# Mutating a nanobody against a Pirellulaceae acylphosphatase

The target is an acylphosphatase from Pirellulaceae.

Target sequence: MSAPTTAKQYEVYYSGRVQGVGFRANARHISRRYVVTGFVRNLPDGRVHLLAEGEKEHVEQFLADIADSMAGNITAAHQSTAPASGKYVAFSIA

Starting nanobody, numbered sequentially along the chain: QVQLQESGGGLVQAGGSLRLSCAASGRTEGIYMMGWFRQAPGKEREFVAAILLSDGSTNYADSVKGRFTISRDNAKNTVYLQMNSLKPEDTAVYYCAAVADGYDGNDDVYWGQGTQVTVSS

Modelled complex:
Amino acid sequence: MSAPTTAKQYEVYYSGRVQGVGFRANARHISRRYVVTGFVRNLPDGRVHLLAEGEKEHVEQFLADIADSMAGNITAAHQSTAPASGKYVAFSIA
Amino acid sequence: QVQLQESGGGLVQAGGSLRLSCAASGRTEGIYMMGWFRQAPGKEREFVAAILLSDGSTNYADSVKGRFTISRDNAKNTVYLQMNSLKPEDTAVYYCAAVADGYDGNDDVYWGQGTQVTVSS
């Protein structure tokens, strides 16, 4: 019954041709259209790790825009959700 | 290169209202988002509200939704936080934050000095 439907944390792990192709820069550019915070970073195993917080509908549209723009590169995305932490100030490349 | 000046804090009775202001000066042209965070004694700083300067889209922490409203005056590079129906748990130092495009695509985050809000019961 705590933080209900308005502020969420989405965590996504992207697989595919996602590193070295401008994925992180693209995600950051898209983030400027939404009130979202968090980060996007490359992982040593070749995946991209993204965490985004904001209003549920805004974050979902943000993630949909990333999926649309990188559709030719993403082979898998593993997503989970939690209540927003409220600790992030911006959406940054990490 | 960006300076933020908060104002409007103070002591208020529960149920009352305050309006915080945050004026940005300096190299403000790259700022795309501004917002408010707060930190109560013994607690971590937490998000309160943010506004996108391009289209005015907002986001609020669940604890303040319906009571606080963030707004902007782009001509003055100023954002406001109208705080209504204040509760003792809103007592905190309120910090303005501004997020700007940094050089080479990194974000720069700027903070104000903070303004104390104290809500007595």

Each mutation's effect is inferred from a model's assessment of the predicted interface, so structures and outcomes alike are computed, not measured.

## Trial 1: N59R and D108I

The nanobody's Asn59, in CDR2, rests against target Val35, Gly54 and Glu55, while Asp108 in CDR3 has no consistent partner. Together the mutations are predicted to boost binding, and this variant becomes the parent sequence.

Arg59 keeps those contacts, hydrogen bonds to target Thr37 and the Glu53 backbone, and forms a salt bridge with Glu53. Binder Asp107 also gains a salt bridge to target Arg32. Since Ile108 still makes no lasting contact, arginine's reach and hydrogen bond donors are the likelier explanation.

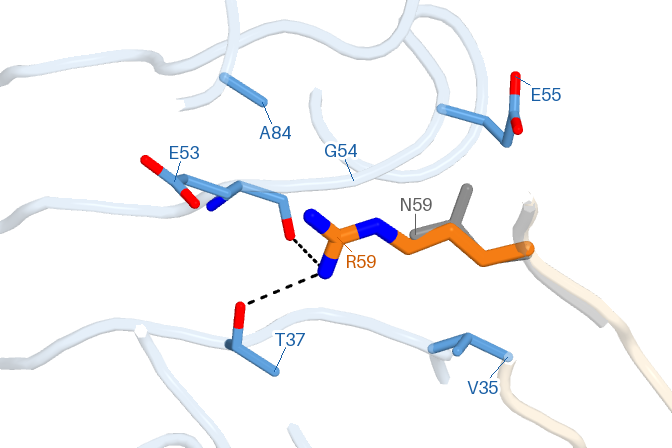
N59R near target Val35, Thr37 and Glu53, with the old side chain in gray, the new one in orange and target residues in blue. Dashes in these pictures mark polar contacts in a single prediction; the text follows the consensus of the predictions, so the two can differ.

## Trial 2: M33W and T58F

Met33 in CDR1 sits against target Val35, and Thr58 in CDR2 only grazes target Val35, Glu55 and His58. Making both aromatic is predicted to diminish binding sharply.

The model no longer places the nanobody reliably, so there are no new contacts to inspect. A rigid tryptophan may not fit where the flexible methionine lies, though Phe58 could also contribute.

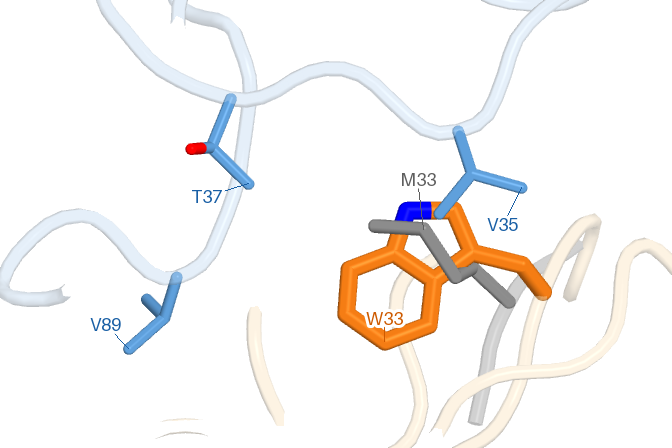
M33W beside target Val35, Thr37 and Val89.

## Trial 3: L52Y and S57L

Both positions are in CDR2, where Leu52 leans on target Arg33 and Tyr34 and Ser57 brushes target Val35. Predicted binding is greatly diminished.

No dependable complex emerges. Both replacements are larger, so the loop may become crowded where it meets the end of the target helix.

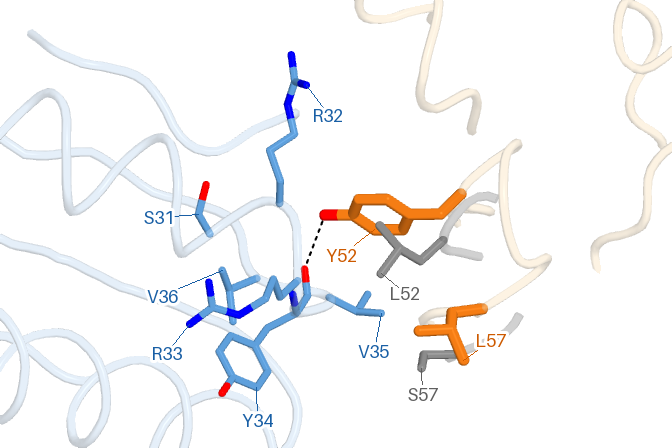
L52Y and S57L with target Arg33, Tyr34 and Val35.

## Trial 4: A50F and D101E

Ala50 in CDR2 lightly touches target Val35, and Asp101 in CDR3 forms salt bridges with target Arg28 and Arg32. This pair is predicted to diminish binding severely.

The nanobody's placement becomes uncertain. Glutamate preserves the charge, but its extra length could misalign the salt bridges. Alternatively, phenylalanine may need more room than position 50 offers.

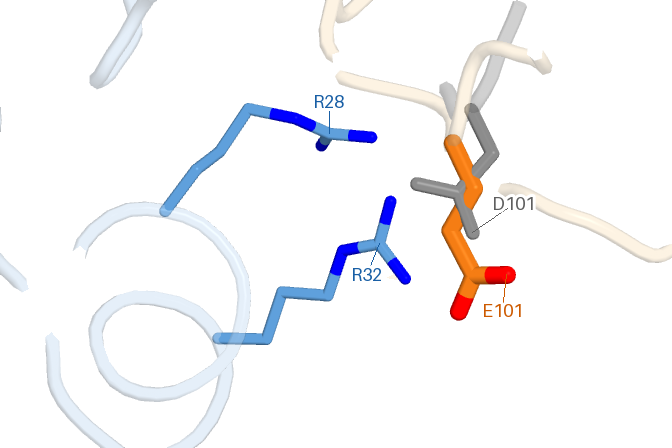
D101E with target Arg28 and Arg32.

## Trial 5: L52A and G105M

Binder Leu52 contacts target Arg33 and Tyr34, while the backbone of Gly105 in CDR3 hydrogen bonds to target Arg28. The prediction is strongly diminished binding.

The model cannot settle on a bound arrangement. Alanine would remove much of the leucine's packing surface, a plausible cost, but its effect cannot be separated from that of replacing a flexible glycine.

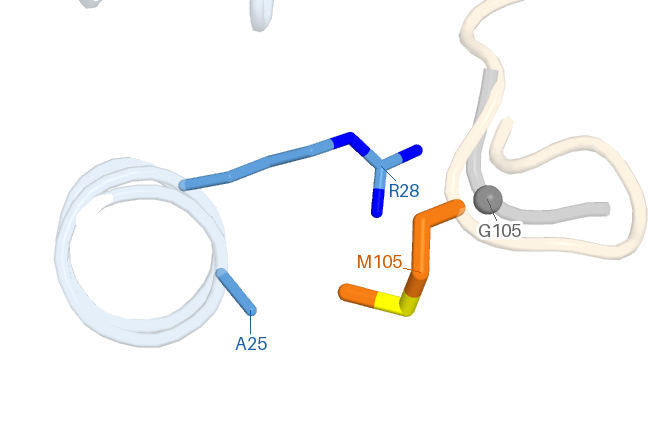
G105M near target Ala25 and Arg28.

## Trial 6: L52Q and D107Y

Leu52 again starts against target Arg33 and Tyr34. Asp107 in CDR3 pairs with the charges of target Arg28 and Arg32 and touches Ala90. Replacing both is predicted to diminish binding by a wide margin.

The resulting complex is too uncertain to interpret. A polar amide may pack less well than leucine, and tyrosine brings a bulky ring while giving up the salt bridges.

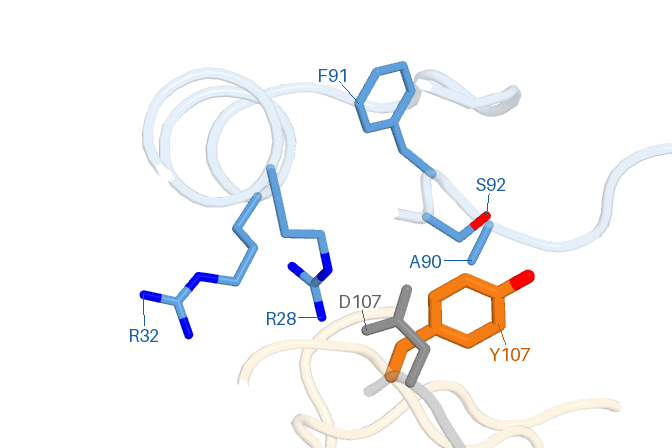
D107Y among target Arg28, Arg32 and Ala90.

## Trial 7: T58L and N106E

Binder Thr58 skims target Val35, Glu55 and His58, and Asn106 in CDR3 hydrogen bonds through its backbone to target Arg28. These mutations are predicted to boost binding, and both join the parent sequence.

Leu58 remains just as peripheral, Glu106 only grazes Arg28, and binder Val99 loses its contact with target Ala90. The contacts do not explain the gain, although extra negative charge near the target's arginines might help.

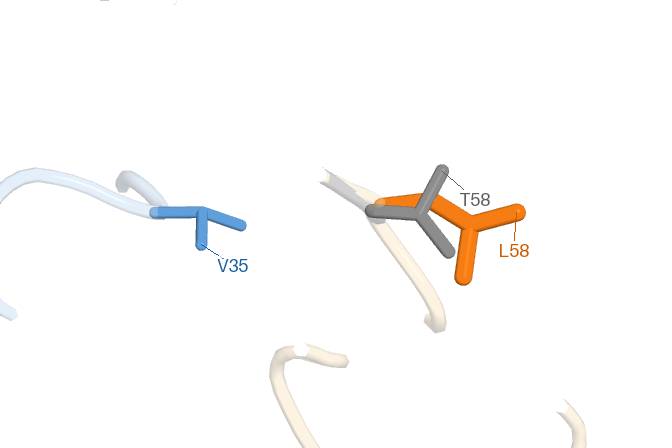
T58L next to target Val35.

## Trial 8: S54N

Ser54 in CDR2 makes only glancing contact with target Arg32. On its own, the change to asparagine is predicted to diminish binding sharply.

The nanobody loses its well-defined placement. So faint an original contact does not account for this, and an effect on the shape of the CDR2 turn is only a guess.

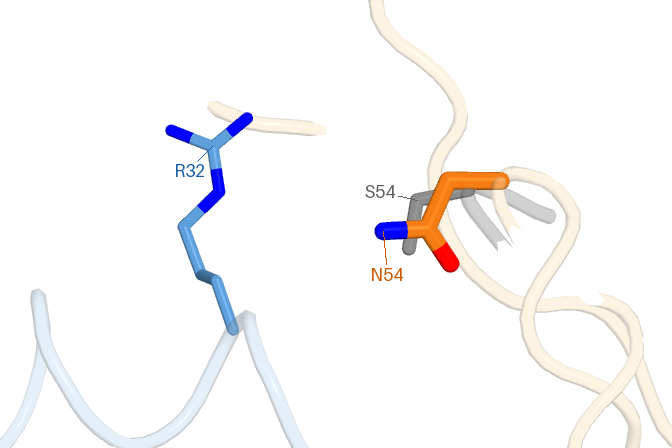
S54N beside target Arg32.

## Trial 9: S54T and R59I

Binder Ser54 lies at the edge of target Arg32. Arg59 stretches over target Val35, Glu53, Gly54 and Glu55, hydrogen bonding to Thr37 and the Glu53 backbone. With both replaced, modelled binding is heavily diminished.

No trustworthy structure results. Isoleucine cannot make the arginine's hydrogen bonds, which is a likely cost, but Thr54 may share the responsibility.

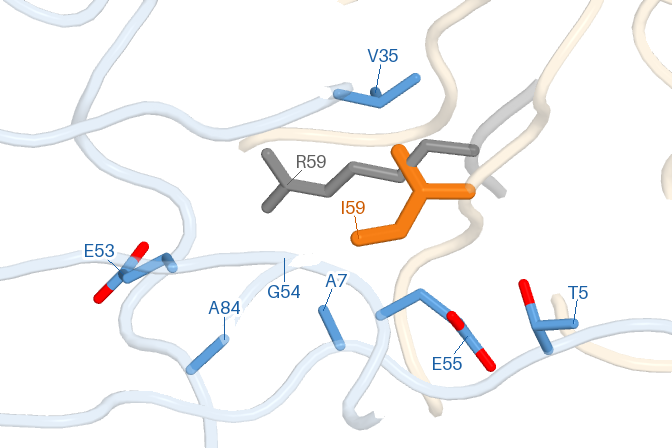
R59I with target Val35, Glu53, Gly54 and Glu55.

## Trial 10: S54R and D107T

Binder Ser54 still just reaches target Arg32. In this parent sequence, Asp107 forms a salt bridge with target Arg28, touches Ala90 and hydrogen bonds to Ser92. The combination is predicted to boost binding and is carried forward.

Arg54 lies against target Arg33. Thr107 hydrogen bonds to target Arg28 and the Phe91 backbone and rests on Ser92. Binder Val99 regains target Ala90, and the backbone of binder Glu106 bonds to Arg28. A small hydroxyl side chain may seat CDR3 better, though neither mutation is tested alone.

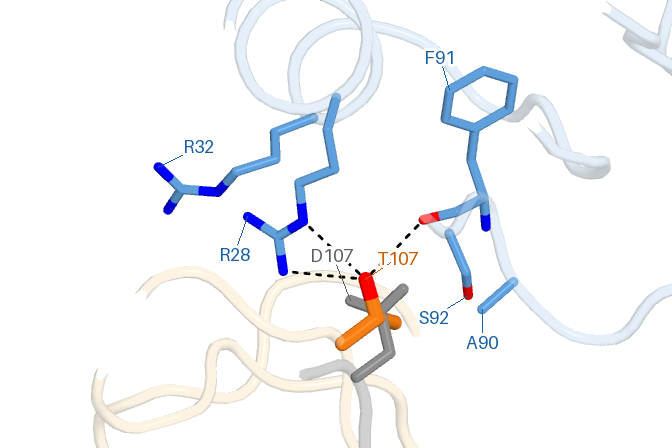
D107T among target Arg28, Phe91 and Ser92.

## Trial 11: A50K and S57I

Ala50 and Ser57 are small CDR2 residues on the fringe of target Val35. Enlarging them is predicted to diminish binding drastically.

The model finds no convincing way to dock this variant. As in trials 3 and 4, added bulk at these positions accompanies the loss, suggesting limited room. Partly burying a lysine would be a further cost.

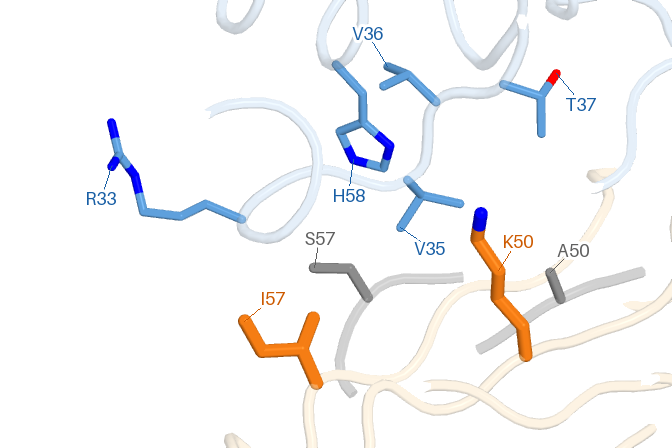
A50K and S57I around target Val35, Thr37 and His58.

## Trial 12: S57T and R59N

Binder Ser57 grazes target Val35, while Arg59 hydrogen bonds to target Thr37 and the Glu53 backbone. Binding is predicted to diminish steeply.

Thr57 gains contact with target Val35 and His58. Asn59 lies on target Val35, Gly54 and Glu55 without the arginine's hydrogen bonds. Their loss probably outweighs any benefit from the added packing.

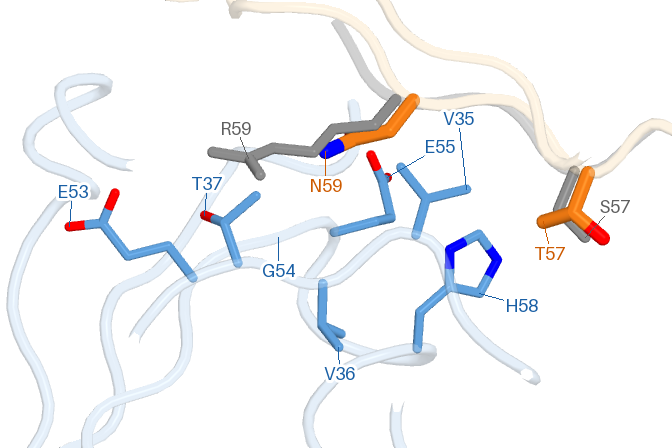
R59N and S57T with target Val35, Thr37, Glu53 and His58.

## Trial 13: R59Q and A100E

Binder Arg59 links target Thr37 and Glu53, and Ala100 in CDR3 scarcely meets target Arg28. The two mutations are predicted to diminish binding greatly.

Gln59 touches target Val35, Gly54 and Glu55 but loses the hydrogen bonds, and Glu100 finds no stable partner. Binder Tyr32 and Thr107 gain hydrogen bonds to target Arg32, apparently without compensating. Glutamine may lack the reach that position 59 needs.

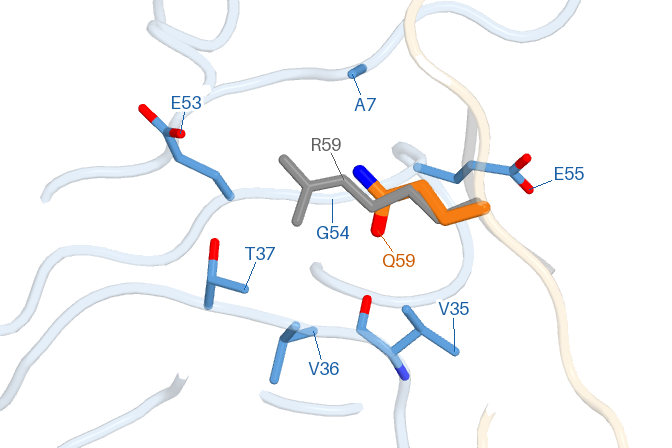
R59Q near target Val35, Thr37 and Glu53.

## Trial 14: E29F and T107D

Glu29 in CDR1 has no persistent target contact. Binder Thr107 hydrogen bonds to target Arg28 and the Phe91 backbone and touches Ser92. The model predicts much diminished binding.

Phe29 stays unengaged. Asp107 forms salt bridges with target Arg28 and Arg32 and a hydrogen bond to Ser92, while binder Tyr32 and Val99 gain contacts with target Arg32 and Val89, respectively. However, the Phe91 bond disappears, as does the backbone bond from binder Glu106 to Arg28. Threonine's fit seems to matter more than extra salt bridges, although Phe29 could have an indirect effect.

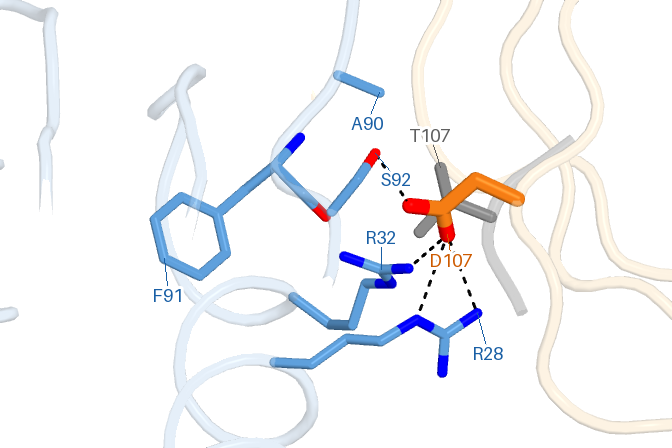
T107D with target Arg28, Arg32, Phe91 and Ser92.

## Trial 15: L52W and L58Y

In CDR2, Leu52 sits on target Arg33 and Tyr34, and Leu58 skirts target Val35, Glu55 and His58. Swapping in aromatics is predicted to diminish binding severely.

The bound orientation is no longer clear. This echoes trials 2 and 3 and may reflect crowding by the rings, but either position could be responsible.

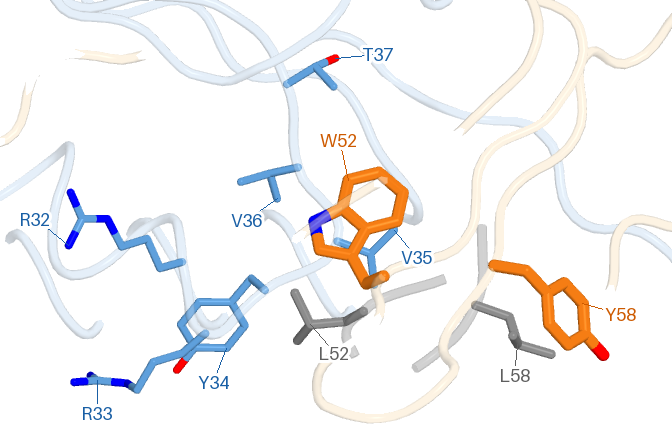
L52W and L58Y along target Arg33, Tyr34 and Val35.

## Trial 16: G105D

Binder Gly105 uses its backbone to hydrogen bond to target Arg28. Aspartate here is predicted to boost binding, and it enters the parent sequence.

Asp105 keeps that bond, and binder Arg54 gains one to the backbone of target Arg33. The gain belongs to this mutation alone. No new salt bridge appears, so longer-range attraction to the arginine-rich helix or a less flexible loop may be the cause.

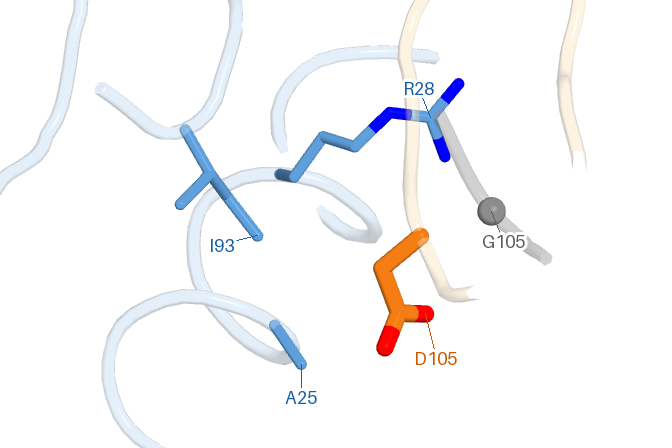
G105D near target Ala25, Arg28 and Ile93.

## Trial 17: L52V and V109L

Binder Leu52 meets target Arg33 and Tyr34, and Val109 in CDR3 rests on target Val89. Exchanging leucine and valine is predicted to diminish binding sharply.

There is no reliable complex to examine. Both positions stay hydrophobic, so length and branching probably matter at one or both.

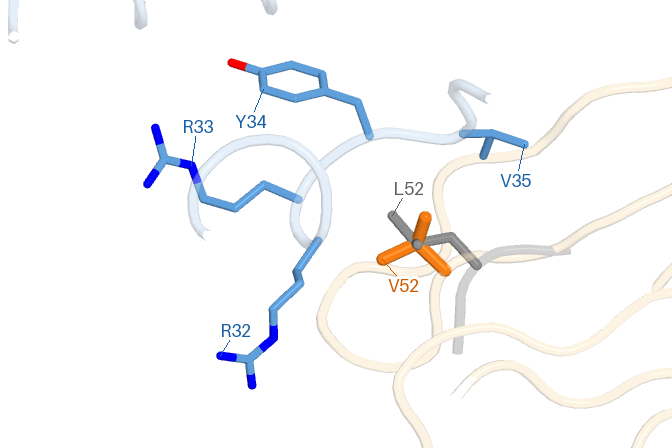
L52V beside target Arg33 and Tyr34.

## Trial 18: R59N and T107I

Binder Arg59 hydrogen bonds to target Thr37 and the Glu53 backbone, and Thr107 to target Arg28 and the Phe91 backbone. Predicted binding is diminished, though less dramatically than in the other losses.

Asn59 contacts target Val35, Gly54 and Glu55, and Ile107 contacts target Arg28, Ala90 and Ser92. Neither keeps the hydrogen bonds, and binder Arg54 loses its bond to target Arg33. Isoleucine is branched like threonine, and its packing may soften the loss.

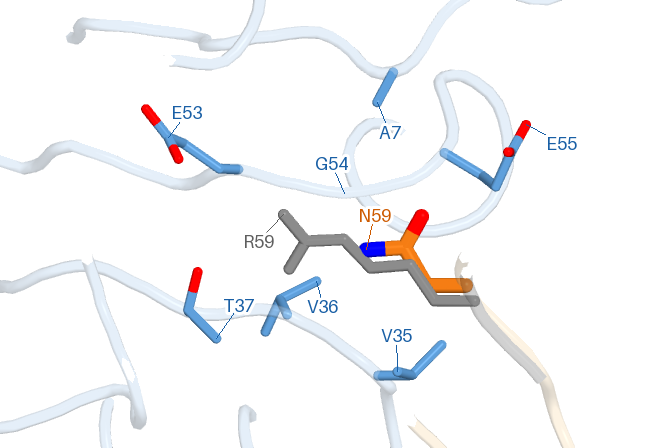
R59N with target Val35, Thr37 and Glu53.

## Trial 19: R59K

Binder Arg59 covers target Val35, Glu53 and Gly54 while bonding to Thr37 and the Glu53 backbone. Lysine is predicted to diminish binding strongly.

Lys59 retains only the contacts with Val35 and Gly54. Because the charge is unchanged, this single mutation suggests that the site depends on arginine's broad guanidinium group, which can donate hydrogen bonds to separate partners.

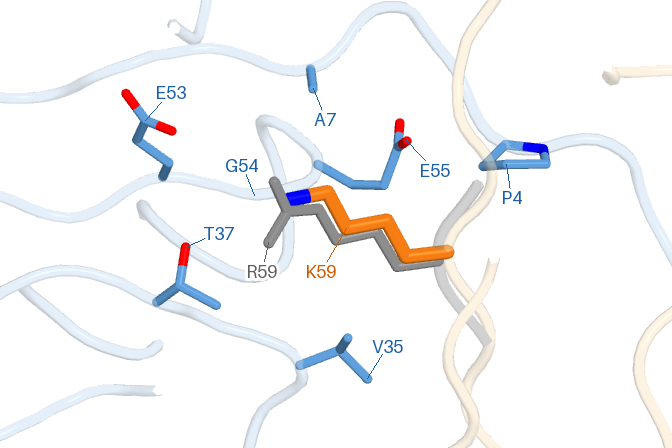
R59K among target Val35, Thr37, Glu53 and Gly54.

## The best design and what the target favors

The best design comes from trial 16 and carries S54R, T58L, N59R, G105D, N106E, D107T and D108I. Together, these are predicted to boost binding greatly over the starting nanobody, and the interface is modelled with confidence.

Final sequence: QVQLQESGGGLVQAGGSLRLSCAASGRTEGIYMMGWFRQAPGKEREFVAAILLRDGSLRYADSVKGRFTISRDNAKNTVYLQMNSLKPEDTAVYYCAAVADGYDDETIVYWGQGTQVTVSS

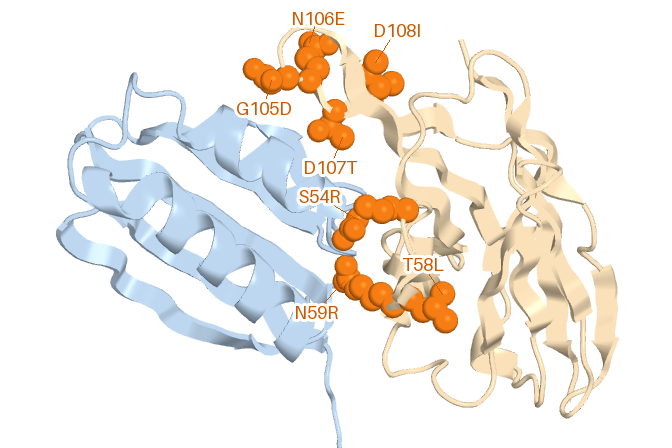
The whole final complex, with the target in pale blue, the nanobody in pale orange and the mutated side chains as orange spheres.

The predictions most clearly favor arginine at binder position 59, reaching target Thr37 and the Glu53 backbone. Even lysine does not substitute. Elsewhere in CDR2, they favor Leu52 against target Arg33 and Tyr34 and small residues at 50 and 57, although that evidence comes from paired mutations. Arg54 is accommodated beside target Arg33.

In CDR3, the predictions favor acidic residues around target Arg28 and Arg32. Binder Asp101 supplies the salt bridges, while Asp105 and Glu106 bond through their backbones. Position 107 appears best served by threonine, linking target Arg28 and the Phe91 backbone.

Hydrophobic contacts complete the modelled interface: binder Met33 on target Val35, Val99 on target Ala90, Phe47 on target Gly86, and Phe37, Val109 and Trp111 around target Val89. Binder Lys65 adds a salt bridge to target Glu55. Most of these are never varied, so their ideal side chains remain unknown.

The predictions argue against asparagine at binder position 54 and, less conclusively, against aromatics at 33, 50, 52, 58 and 107. They also advise caution with conservative swaps, since matching charge or hydrophobicity need not preserve the fit.